Q: A valine on one of the target's helices lies ringed by hydrophobic binder side chains. The target is a bacterial acyl-coenzyme A thioesterase PaaI-like protein, and the binder is a nanobody, numbered sequentially rather than by an antibody scheme.

Target: MSAVKNLWNSLNSKPGGKWLFTRVISMKAPYFSSIKARFEKLEVGATEITLWDKRSMHNHIGTVHAIAMCNAAELAAGISTDYAVPSDVRWIPKGMTVKYLKPAKGLLKVVGTLPPIESGVAADVPVSVAITDKAGDTVFTAEIIMYCSPKKAKAA

Starting nanobody: EVQLVESGGRLVRTGGSLRLSCAASGFTESIELMGWFRQAPGKEREVVAAIFPRDGVAWHADFVKGRFTISRDNAKNTVYLQMNSLKPEDTAVYYCAAWVFEPSIGILRLFEYWGQGTQVTVSS

Computed backbone of the complex, before any changes:
């Protein structure tokens, strides 16, 4: 079981545990710390993140910058994939396609979903990310293609 | 060689105090989080407290709040758990754990490391 999965399962039910988990994950890549986020749900095939609207994330017209939402989408996709992959599977992102649907203001919800990941085969696995505002409107979508392949057998 | 070595577990009376130590060695990357977990017989392992070594920000489980305090000494690469007002229900094997990001084929991955555990027994 991956260290991400073990850490989440140890912490997520405890008061402050989701914050603690998110803080650890944010240290993985300092760029991810440029957004204010918290993992709310992490299961095989499903991830939910709260994304706060703060001034440092704004574009020049005062809405949440498109690149900040891309940052959140990549975070959701990467952690979702790491949580879900079998231990004998490696993964690497191949690309991301995004759509900016509506100006993003206020508290945002980031939802990631992906199909099951199989051992023993090389495949492109699509991770779908949607970001909705407080009114329930979708403001952003992304598809991140994860190339999943068998790990090379380790020497000893 | 990466190692976490716990020490300080022993028998103490109810109401007593005890300090556990966990010395970390052999890590080539900065440790992101260190924590104390415990496992009583017949129970699942549960988190007790955690600390970010970089800045000392700490978290404590509600069931030990006010009684246990996690701390760190970065010069010795060591974390401590100060346990006060001990109760028989605190009897458990206490484990030290660390989380670190390490390179893995072009990306950083999160790895977890565990110590061997140290027995704490609280008698009435």

How do the two meet?

A: Every structure here is computed, and every binding outcome is a prediction from a modelled interface, not a measurement. That valine, target Val24, touches binder Leu33 in CDR1, Phe52 in CDR2, and Phe101 and Leu110 in CDR3. Nearby, binder Asp55 forms a salt bridge with target Arg23.

Q: Binder Glu32, in CDR1, only grazes target Met27. Could E32V boost affinity?

A: Yes, it is predicted to, and this candidate becomes the best design so far. Val32 rests against target Val24 and Met27, while CDR3 gains backbone hydrogen bonds to target Lys28 and contact with Ile79. A small hydrophobic side chain probably suits this nonpolar patch better than a carboxylate.

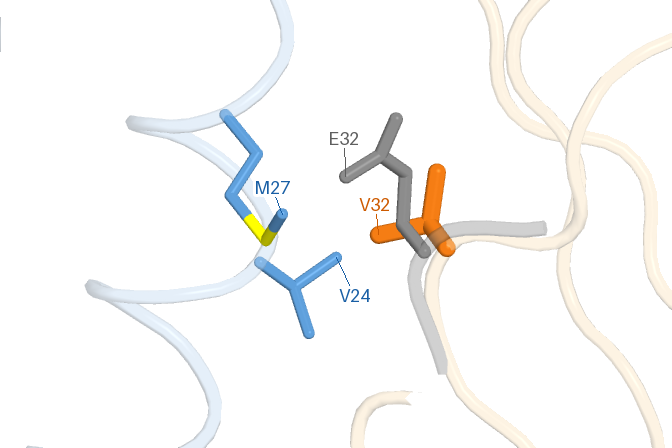
E32V beside target Val24 and Met27, with the old side chain gray, the new one orange and target residues blue. In every panel, a dashed line is a polar contact in that particular model; only those that persist from model to model count as bonds in the text.

Q: Val32 now leans on target Val24 and Met27. Is V32W a stronger binder or a weaker one?

A: A weaker one, by prediction. Tryptophan touches target Met27 and Lys28 but not Val24, and binder Glu102 loses its backbone hydrogen bond to Lys28. The ring may be too large to sit where valine does.

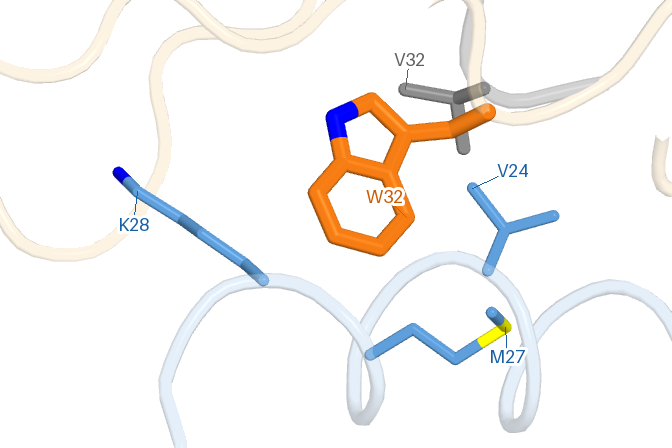
V32W with target Val24, Met27 and Lys28.

Q: Binder Leu33 touches target Val24, Arg109 lies near the like charge of target Lys151, and Glu112 contacts target Ala3 and hydrogen-bonds to Asn6. Does L33V/R109T/E112Y raise binding?

A: It doesn't; predicted binding falls sharply. No reliable pose emerges, so contacts cannot show which substitution is responsible.

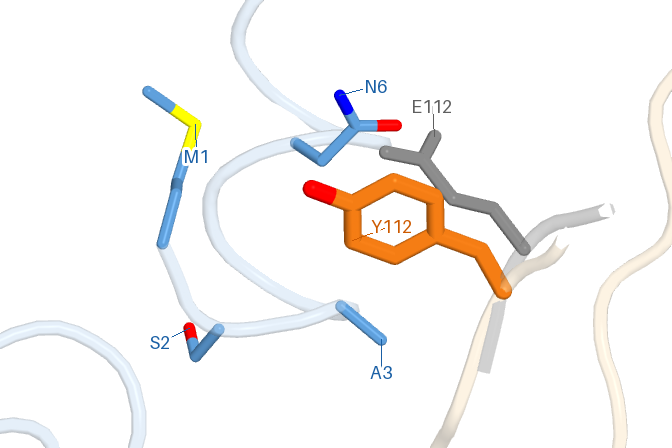
E112Y with target Met1, Ser2, Ala3 and Asn6.

Q: Binder Leu33, Phe52 and Phe101 share target Val24. Phe52 also covers target Leu20, Arg23 and Met27, and Phe101 reaches Ile25 and Lys28. Could L33K/F52R/F101V improve binding?

A: No, it is expected to weaken it greatly, and the binder's placement becomes uncertain. Positive charges on a greasy patch flanked by arginine and lysine are a plausible cause, though the substitutions are not separated.

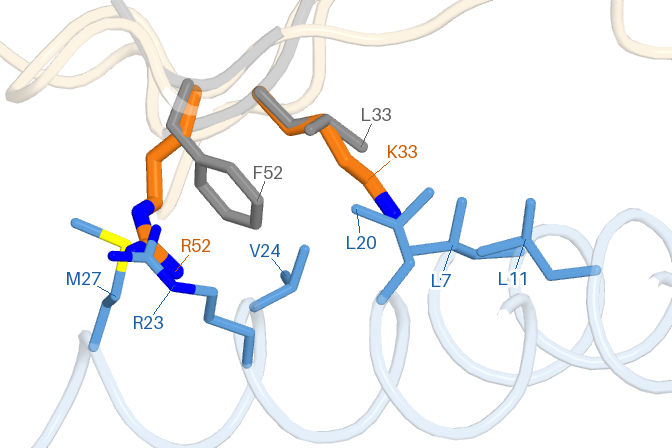
F52R and L33K, overlaid on the earlier pose, with target Leu20, Arg23, Val24 and Met27.

Q: In CDR2, Val57 touches target Trp19 and Arg23, while Trp59 lies against target Lys14, Gly16 and Leu20 and hydrogen-bonds to the Pro15 backbone. Pro103 in CDR3 brushes target Lys28. Is V57W/W59N/P103Q stronger or weaker?

A: Much weaker in the prediction, with no dependable pose. Crowding at 57, a missing ring at 59 or a looser CDR3 could each contribute.

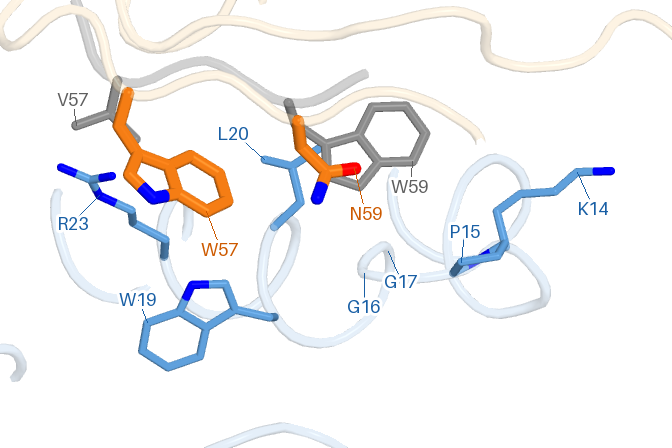
W59N and V57W with target Lys14, Pro15, Trp19, Leu20 and Arg23.

Q: Does W59Y alone, on that same target surface from Lys14 to Leu20, raise binding?

A: It doesn't; computed binding is flat, so Trp59 stays. Tyrosine keeps the hydrogen bond to target Pro15 and the contacts with Gly16 and Leu20. In the framework, Glu46 gains a salt bridge to target Lys14, while Val47 leaves that lysine and Phe37 leaves target Ser10. Another aromatic hydrogen-bond donor apparently does much the same job.

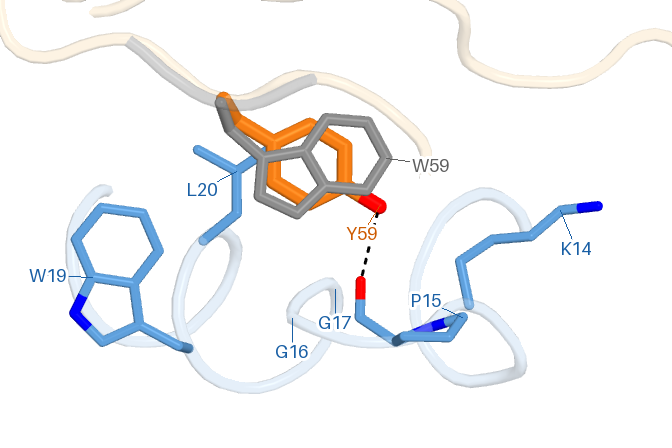
W59Y with target Lys14, Pro15, Gly16 and Leu20.

Q: Binder Leu33 meets target Val24, Phe101 meets Val24, Ile25 and Lys28, and binder Glu102 has a backbone hydrogen bond to that lysine. Could L33Y/F101W/E102N boost affinity?

A: No, modelled binding drops steeply, and no trustworthy pose remains. Enlarging two side chains around the same valine may overfill the space, but no single substitution can be blamed.

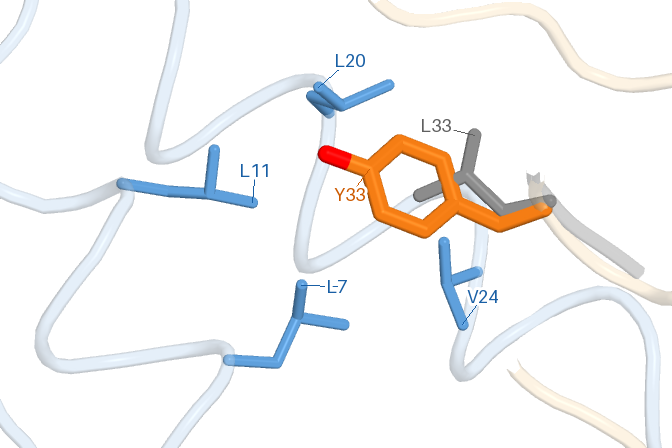
L33Y, overlaid on the earlier pose, with target Leu7, Leu11, Leu20 and Val24.

Q: Binder Val32 contacts target Val24 and Met27, Leu33 shares Val24, and Ser104 skims target Lys28. Does V32D/L33M/S104T make a stronger candidate or a weaker one?

A: A weaker one is predicted. Asp32 touches target Met27 and Lys28, Met33 spreads over Leu7, Leu20 and Val24, and Thr104 has no consistent partner. Binder Ala50 reaches target Leu20, and backbone hydrogen bonding to Lys28 shifts from binder Glu102 and Ile107 to Phe101. Returning an acid to position 32 may outweigh the added packing, though its effect is not isolated.

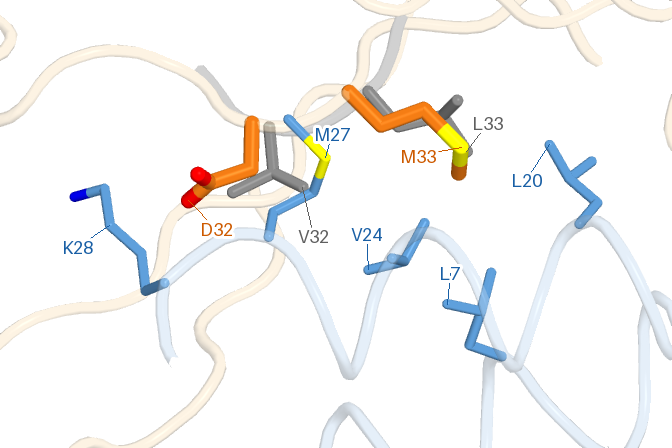
L33M and V32D with target Leu7, Leu20, Val24, Met27 and Lys28.

Q: Binder Trp59 covers the target's Lys14 to Gly16 loop and Leu20. Does W59D raise binding?

A: It doesn't; it lowers predicted binding severely, leaving no credible pose. Aspartate offers neither a broad ring nor a side-chain hydrogen-bond donor, which probably explains the loss.

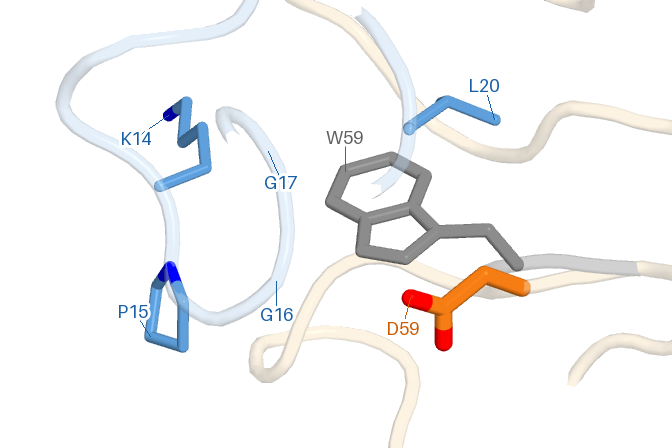
W59D, overlaid on the earlier pose, with target Lys14, Pro15, Gly16 and Leu20.

Q: Leu110 in CDR3 nestles among target Ala3, Val4 and Val24. Could L110E strengthen binding?

A: No, a large loss is predicted, and the pose is unresolved. Those neighbours are all nonpolar, so a carboxylate would likely shed water with little compensation.

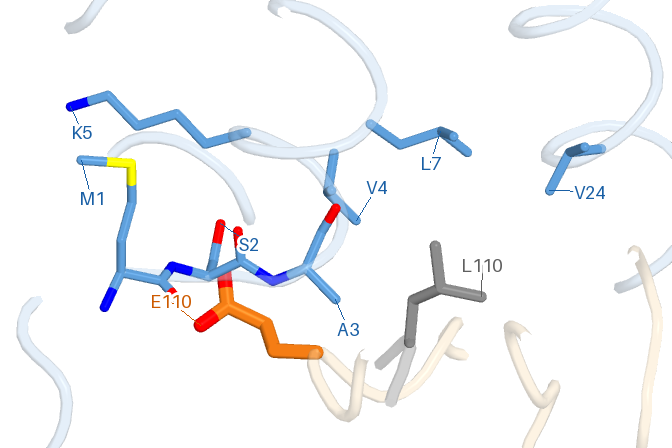
L110E, overlaid on the earlier pose, with target Ala3, Val4, Leu7 and Val24.

Q: Binder Trp59 both covers target Leu20 and donates a hydrogen bond to the Pro15 backbone. Is W59Q stronger or weaker?

A: Far weaker, as computed, with no convincing placement. Glutamine is neutral and can donate a hydrogen bond, which suggests that a donor is insufficient without the aromatic surface.

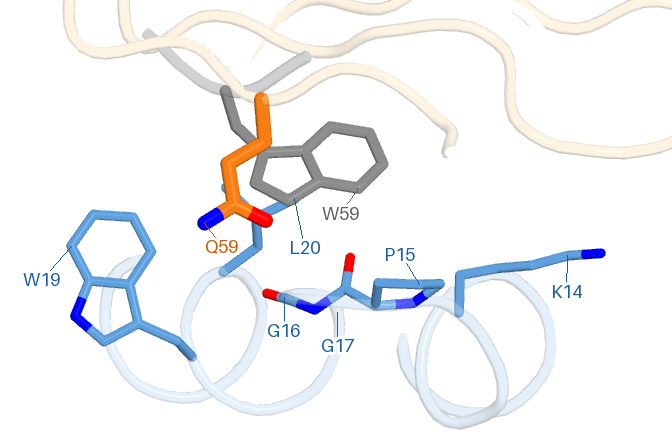
W59Q with target Lys14, Pro15, Gly16 and Leu20.

Q: Ile107 in CDR3 makes a backbone hydrogen bond to target Lys28. Does I107V raise binding?

A: It doesn't; predicted binding is level, and Ile107 stays. Valine keeps the bond, presumably because a main-chain interaction depends little on one methylene group.

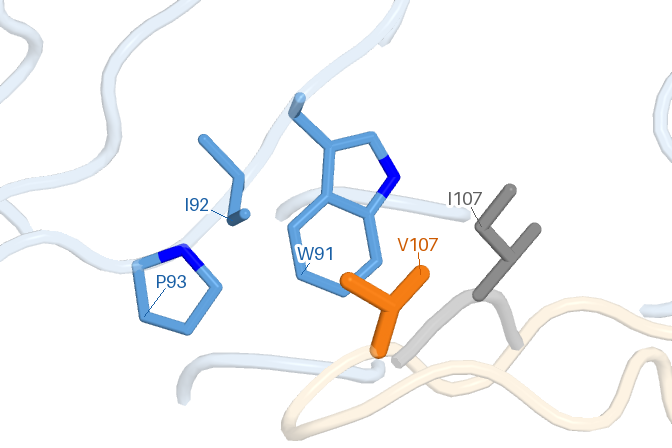
I107V with target Trp91, Ile92 and Pro93.

Q: Target Lys14 is among the residues against binder Trp59. Could W59E boost affinity?

A: No, expected binding is far weaker, and no pose is well supported. Any attraction to the lysine seemingly cannot replace the ring's packing.

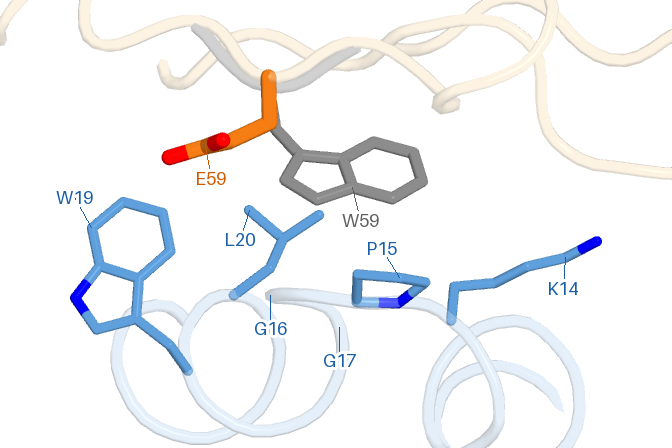
W59E, overlaid on the earlier pose, with target Lys14, Pro15, Gly16 and Leu20.

Q: Ser104 in CDR3 has only glancing contact with target Lys28. Is S104E stronger or weaker?

A: Stronger by prediction, and it joins E32V in the best design so far. Glu104 just reaches target Lys151, binder Ile105 settles on target Arg90, and binder Leu108 takes over backbone hydrogen bonding to Lys28 from Glu102 and Ile107 while leaving target Ile79. An acid may suit these basic surroundings, but its direct contact is slight, so the loop's rearrangement may matter as much.

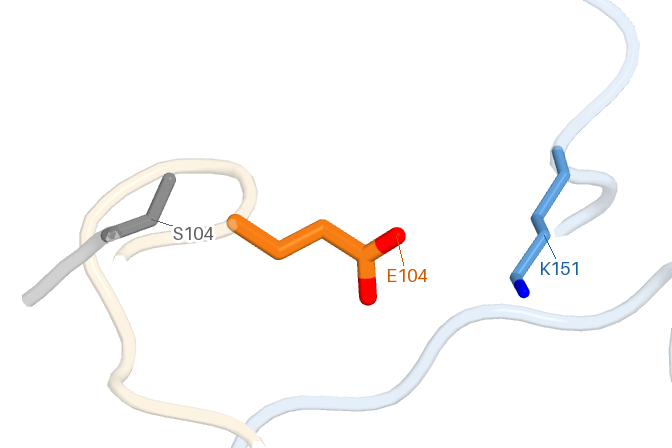
S104E with target Lys151.

Q: Binder Phe101 now touches target Val24, Ile25, Met27 and Lys28, and Ile105 touches target Arg90. Binder Arg109 lies on target Trp91 and hydrogen-bonds to its backbone, close to the positive Lys28. Does F101W/I105G/R109L raise binding?

A: It does in the prediction, and all three are carried forward. Trp101 hydrogen-bonds to the target's Val24 backbone and rests on Ile25 and Lys28. Gly105 grazes target Arg90 and Ile92, Leu109 and Ile107 lie against target Trp91, and binder Val32 loses Val24. The new hydrogen bond and relief of charge repulsion may both help, but the credit cannot be divided. F101W also appears in the much weaker L33Y/F101W/E102N prediction, so its context seems to matter.

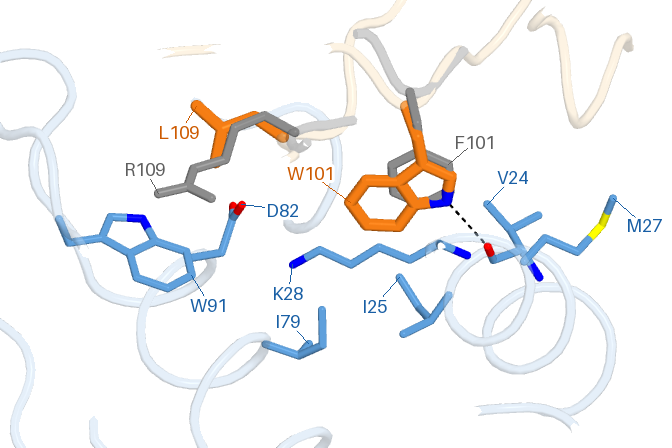
F101W and R109L with target Val24, Ile25, Lys28 and Trp91.

Q: Phe111 in CDR3 hardly reaches target Ala3. Could F111N boost binding?

A: No, modelled binding stays level, and Phe111 is kept. Asparagine is just as marginal against Ala3, suggesting that this side chain adds little to the interface.

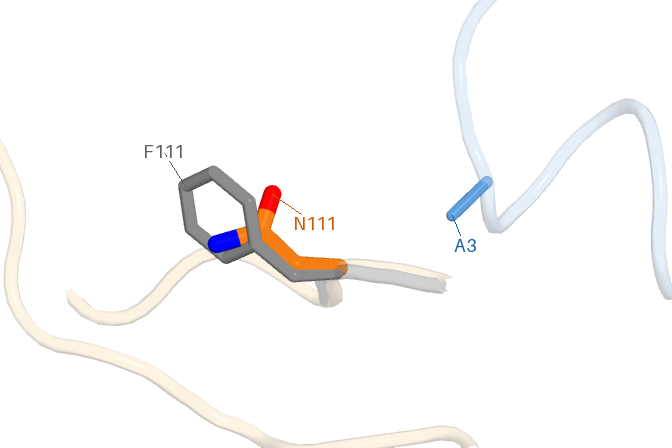
F111N with target Ala3.

Q: Which candidate ranks best overall?

A: The one carrying E32V/F101W/S104E/I105G/R109L. It is predicted to bind far better than the start, with a confidently modelled interface.

Its sequence: EVQLVESGGRLVRTGGSLRLSCAASGFTESIVLMGWFRQAPGKEREVVAAIFPRDGVAWHADFVKGRFTISRDNAKNTVYLQMNSLKPEDTAVYYCAAWVWEPEGGILLLFEYWGQGTQVTVSS

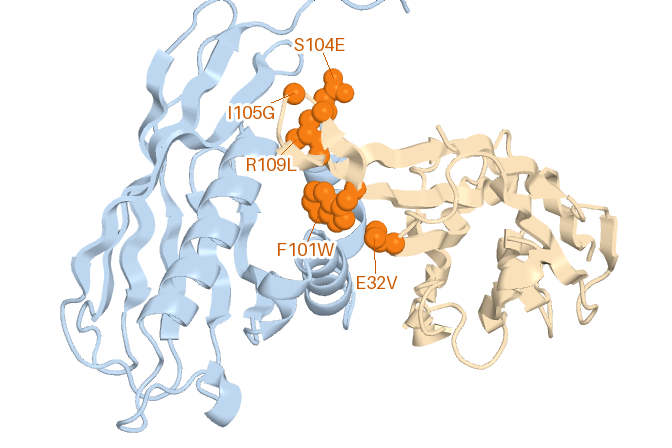
The whole final complex, with the target pale blue, the binder pale orange and side chains that differ from the start as orange spheres.

Q: What does this target want from a binder?

A: The predictions favor hydrophobic cover around target Val24 and Met27, supplied by binder Val32, Leu33, Phe52, Trp101 and Leu110. At binder position 32, compact valine beats glutamate and tryptophan. At 59, they favor an aromatic ring that can hydrogen-bond to the target's Pro15 backbone, either tryptophan or tyrosine.

Around that core, binder Asp55 pairs with target Arg23 and Glu112 with target Asn6, though neither is varied alone. CDR3 does best with glutamate at 104 and with Trp101, Gly105 and Leu109 as a set, while valine at 107 and asparagine at 111 are tolerated.

The predictions argue against an acid at 110 and against aspartate, glutamate or glutamine at 59. Less certainly, since the evidence comes from combined substitutions, they also disfavor positive charges at 33 and 52, or enlarging 33 and 101 together.